# Side-chain substitutions in a minibinder against a bacterial Rieske domain

An arginine on a strand of the target, a bacterial Rieske domain-containing protein, lies against the first helix of an 86-residue minibinder, meeting both an aromatic ring and acidic side chains. All structures and binding effects described here are computed predictions, not experimental findings.

Target sequence: MTQYFQVAKTSDIPSGERKRIELNGERISIFNIDGEFFAIYDQCPHKKTAPLIRGTLNEVGVKCPNHGYRFDLKTGECDRGERFNTRVYPIKIVEGNILIGPASKCENQ

Starting binder: STEERFEAEDVIYGIANDEFFDEAIRALGRIARDPALRDLLIESHDKFWPEYDEEDRADLVRGLRRARRRVGGEAAELLDELRARQ

The site comprises a strand surface (target Arg20, Ile21, Glu22 and Arg27) and neighboring loops (including target Lys47 to Pro51, Arg54, Pro65 and Asn66). Each mutant is built on and compared with the parent, the best design up to that point. Substitutions are always in the binder.

## 1. Phe20Met + Glu23Asp + Phe48Ile

Phe20Met + Glu23Asp + Phe48Ile gives predicted affinity on a par with the parent. In a binder loop, Met20 keeps the phenylalanine's packing on target Arg54 but loses target Pro65. Asp23, in helix 2, retains the salt bridge to that arginine, and position 48, in helix 3, has no stable contact in either form. Elsewhere, the binder's hold on target Thr49 loosens while its Glu3 pairs with target Arg20, so losses and gains may cancel. The parent is kept.

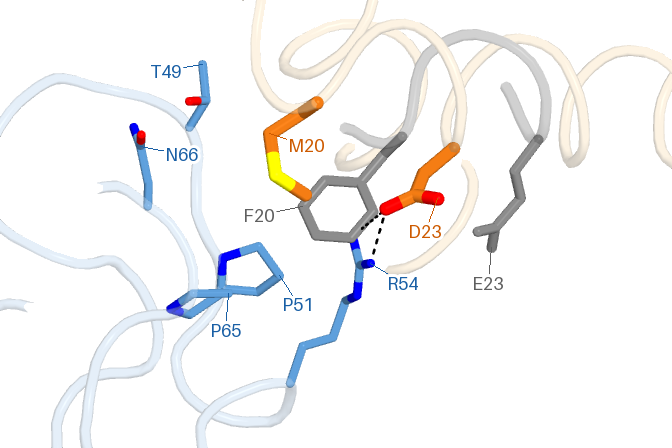
Phe20Met and Glu23Asp near target Arg54 and Pro65, with old side chains gray, new ones orange and target residues blue. These views use one predicted model apiece and draw its polar contacts as dashes; a bond that most other predictions lack is treated as absent in the text.

## 2. Phe6Tyr

The predicted outcome for Phe6Tyr is a loss of binding. Phe6, in binder helix 1, rests on target Arg20, Ile21, Glu22 and Arg27, whereas the mutant cannot be placed on the target with confidence. The added hydroxyl may find neither room nor a partner there.

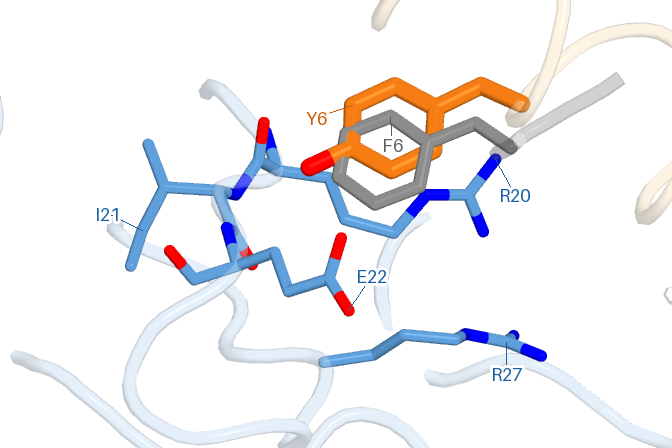
Phe6Tyr beside target Arg20, Ile21, Glu22 and Arg27.

## 3. Glu19Lys

For Glu19Lys, computed affinity rises. The glutamate, in a binder loop, only grazes target Asn66, while the lysine packs against target Pro65. Its long methylene chain plausibly suits the nonpolar proline ring. This mutant becomes the parent.

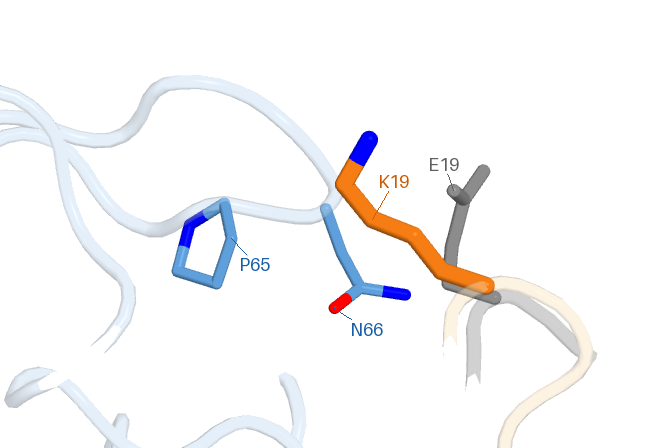
Glu19Lys near target Pro65 and Asn66.

## 4. Phe21Ala

Phe21Ala registers a decrease in predicted binding. Neither side chain at this helix 2 position makes a lasting target contact, and the only other change is a new hydrogen bond from binder Lys19 to the backbone of target Pro65. The contacts do not explain the loss; the ring may support the binder's own fold.

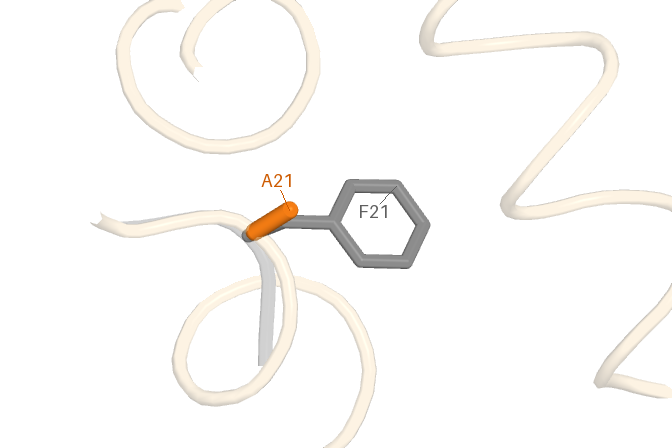
Phe21Ala, with no target residue close enough to be drawn.

## 5. Phe6Trp + Asn17Leu + Asp53Glu

In Phe6Trp + Asn17Leu + Asp53Glu, the modelled interaction is greatly weakened. No reliable binding pose emerges. Tryptophan may crowd the strand surface, and leucine cannot reproduce the hydrogen bonds from binder loop residue Asn17 to target Asn66 and the backbone of target Thr49. Binder Asp53, also in a loop, only brushes target Lys48. The individual effects cannot be separated.

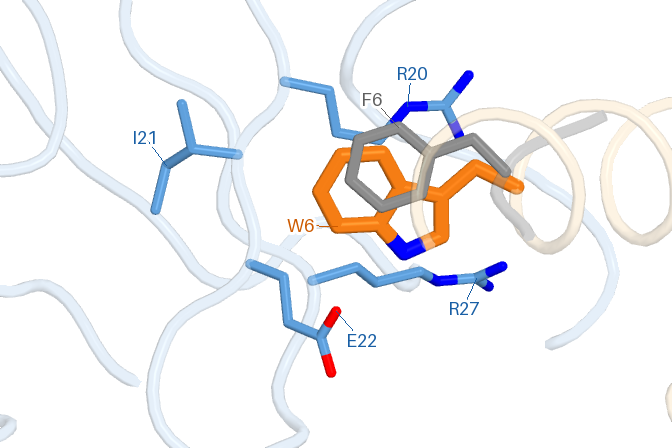
Phe6Trp, one of the mutant's substitutions, beside target Arg20, Ile21, Glu22 and Arg27.

## 6. Asp10Gln

According to the prediction, Asp10Gln makes the binder much worse at holding the target. Asp10, in helix 1, forms salt bridges with both target Arg20 and Arg27, and the mutant's placement is uncertain. A neutral amide is probably a poor replacement for a carboxylate shared by two positive side chains.

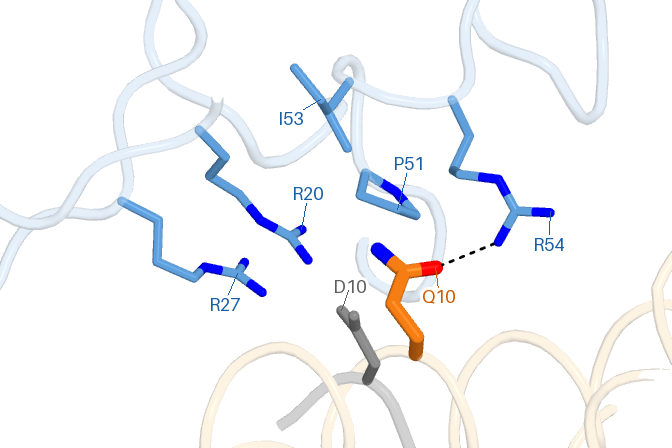
Asp10Gln near target Arg20 and Arg27.

## 7. Asp59His

Asp59His brings a loss of predicted affinity. The aspartate, in binder helix 4, forms a salt bridge with target Lys47, which the histidine hardly reaches. A largely uncharged imidazole would offer the lysine little attraction.

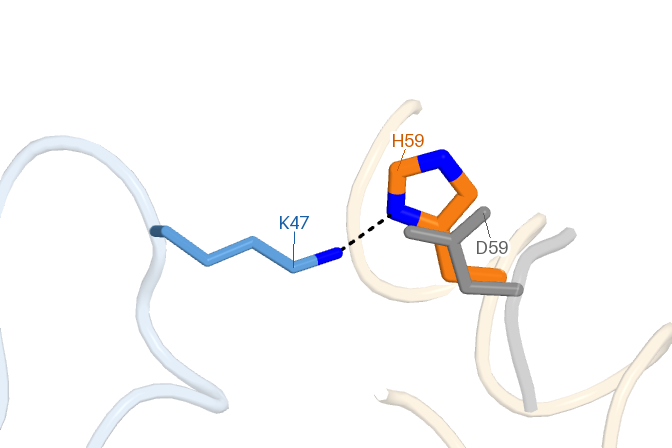
Asp59His near target Lys47.

## 8. Phe20Trp

Against the parent, the computed outcome for Phe20Trp is essentially a tie. The indole keeps the phenyl ring's packing on target Pro51, Arg54 and Pro65 and adds target Ala50. Binder Asn17, Tyr52 and Asp56 also gain contacts with target Lys48 or Thr49. This loop position appears to tolerate bulk without rewarding it, and Phe20 stays.

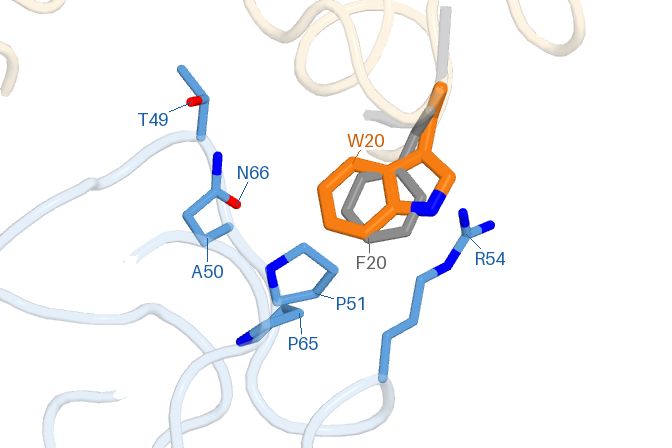
Phe20Trp against target Ala50, Pro51, Arg54 and Pro65.

## 9. Asn17Asp

For Asn17Asp, predicted affinity falls sharply. The parent's hydrogen bonds to target Asn66 and the Thr49 backbone give way to a complex with no dependable pose. Aspartate matches asparagine in shape but cannot donate a side-chain hydrogen bond, which suggests that the amide NH2 matters.

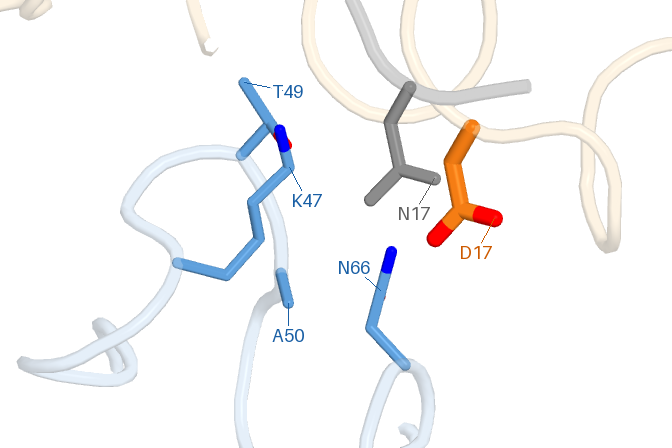
Asn17Asp near target Thr49 and Asn66.

## 10. Thr2Ser + Tyr13Met + Glu51Gly

Thr2Ser + Tyr13Met + Glu51Gly registers an increase in computed binding. Binder position 2, early in helix 1, remains marginal to target Glu22. Further along that helix, the flexible Met13 adds target Ala50 to the tyrosine's packing on target Thr49 and Pro51. In helix 3, Gly51 makes a backbone hydrogen bond to target Lys48, which the glutamate scarcely touched.

Binder Asn17, Tyr52 and Asp56 gain the same contacts seen without benefit in Phe20Trp. A closer fit to the target loop is plausible, but no single substitution can be credited. All three are carried forward.

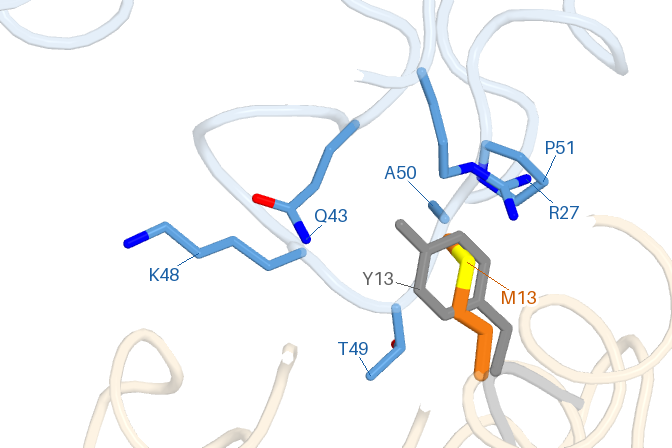
Tyr13Met, one of the mutant's substitutions, against target Thr49, Ala50 and Pro51.

## 11. Asp59Glu

In Asp59Glu, the predicted interaction is weakened. The salt bridge to target Lys47 survives, but binder Gly51 and Asp56 lose their hydrogen bonds to target Lys48, and Asp56 leaves target Thr49. The extra methylene may shift the neighboring contacts out of position. Taken with the histidine mutant, this suggests that both charge and length matter.

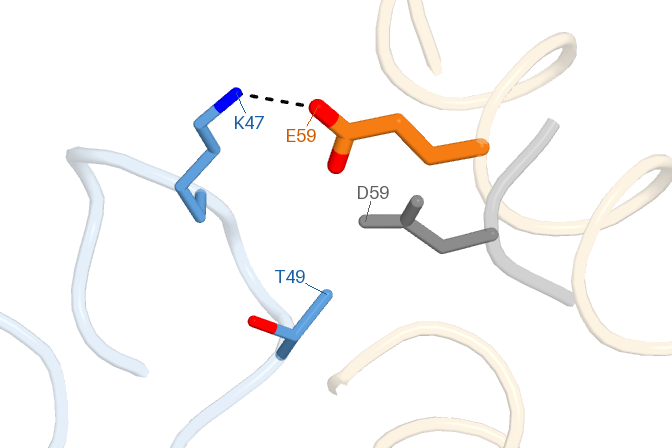
Asp59Glu near target Lys47 and Thr49.

## 12. Ala16Tyr

Ala16Tyr is predicted to make the binder worse at holding the target. The alanine methyl, late in helix 1, packs on target Thr49, yet the larger tyrosine makes only glancing contact. Binder Asn17 loses hydrogen bonds to target Thr49 and Asn66, and binder Asp10 comes near the like-charged target Asp42. The ring probably disturbs a close approach that needs a small residue.

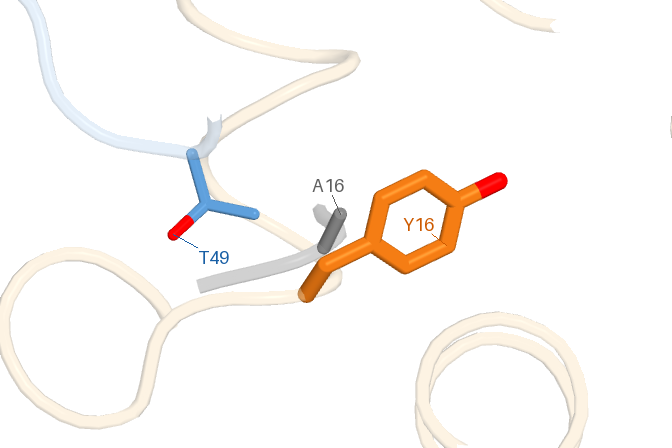
Ala16Tyr beside target Thr49.

## 13. Phe6Leu

Phe6Leu brings a large gain in predicted affinity. Leucine packs on the same target residues as phenylalanine (Arg20, Ile21, Glu22 and Arg27), so the identity of the partners does not explain it. A compact, branched side chain may nest better among them, consistent with the losses in the tyrosine and tryptophan mutants. Leu6 enters the parent.

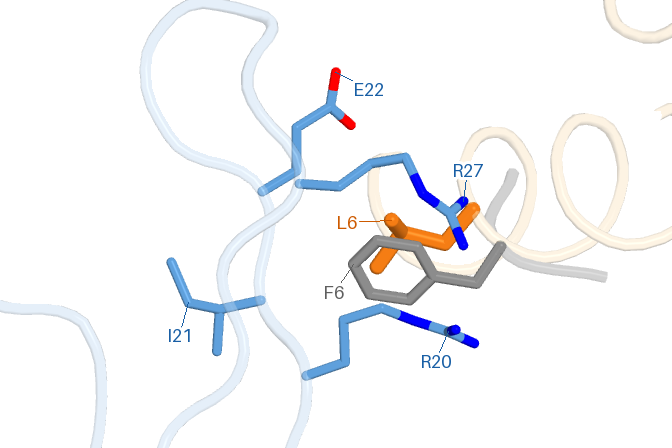
Phe6Leu against target Arg20, Ile21, Glu22 and Arg27.

## 14. Asp10Ser

The modelled outcome for Asp10Ser is a large loss of binding. Serine cannot form the salt bridges to target Arg20 and Arg27, and no trustworthy pose is found. With a short and a long neutral replacement both faring badly, the negative charge is the likely requirement.

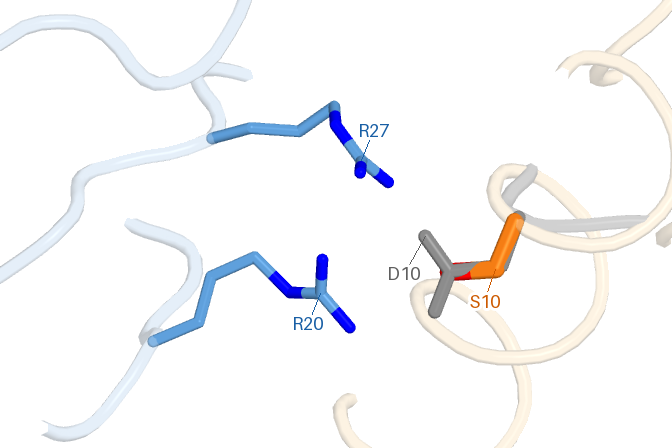
Asp10Ser, laid onto the parent's pose, near target Arg20 and Arg27.

## 15. Asn17Tyr

For Asn17Tyr, expected affinity falls steeply. The ring packs on target Thr49 and Asn66 but does not replace the asparagine's hydrogen bonds. Binder Leu6, Ala16 and Lys19 also lose packing on target Ile21, Thr49 and Pro65, respectively. Like the leucine and aspartate mutants, this points to a need for the small amide.

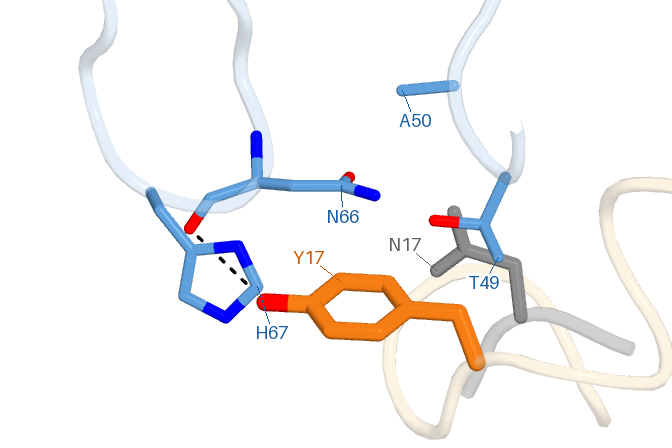
Asn17Tyr against target Thr49 and Asn66.

## 16. Met13Ile + Glu23Lys + Asp59Arg

Met13Ile + Glu23Lys + Asp59Arg registers a large decrease in predicted binding. Binder Ile13 keeps target Thr49 but loses target Ala50 and Pro51. Lys23 replaces the salt bridge to target Arg54 with a like-charge encounter. Arg59 packs on target Lys47 and hydrogen-bonds to its backbone, but forfeits the salt bridge. Reduced packing and both charge reversals could each contribute.

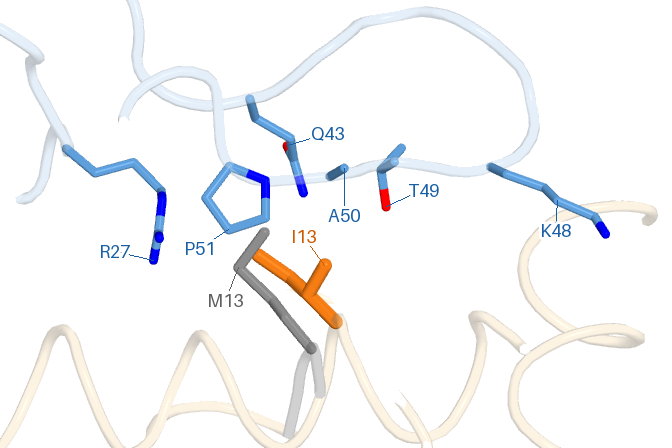
Met13Ile, one of the mutant's substitutions, near target Thr49, Ala50 and Pro51.

## The best design and what the target favors

The best design carries Thr2Ser + Phe6Leu + Tyr13Met + Glu19Lys + Glu51Gly. It is predicted to bind far better than the starting binder, with a confidently modelled interface.

Final binder: SSEERLEAEDVIMGIANDKFFDEAIRALGRIARDPALRDLLIESHDKFWPGYDEEDRADLVRGLRRARRRVGGEAAELLDELRARQ

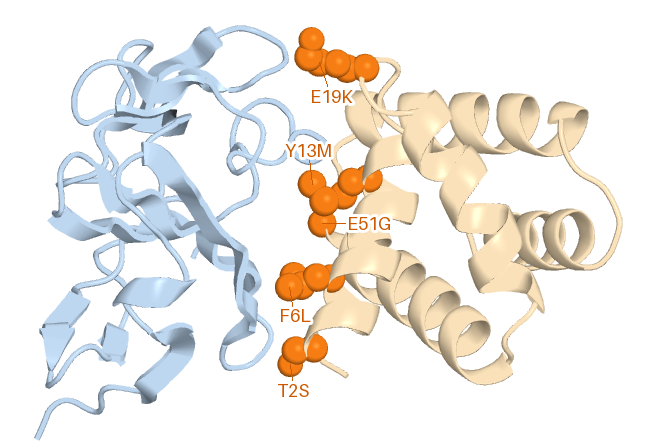
The final complex, with the target pale blue, the binder pale orange and side chains that differ from the start as orange spheres.

On the strand surface, the predictions favor a compact aliphatic leucine at binder position 6 and an aspartate at 10 between target Arg20 and Arg27. Along the target loops, they favor a small alanine at binder position 16, a hydrogen-bonding asparagine at 17, lysine at 19 against target Pro65, and a short aspartate at 59 facing target Lys47. Binder Met13 and Gly51 fit these loops, although their benefit is seen only jointly with Ser2. Binder position 20 accepts several hydrophobic side chains, and either acid at 23 pairs with target Arg54.

The predictions disfavor aromatic rings at binder positions 6, 16 and 17, an acid at 17, neutral residues at 10, and a longer acid at 59. Positive charges facing target Lys47 and Arg54 are probably best avoided too, as is trimming binder Phe21, despite its lack of steady target contact.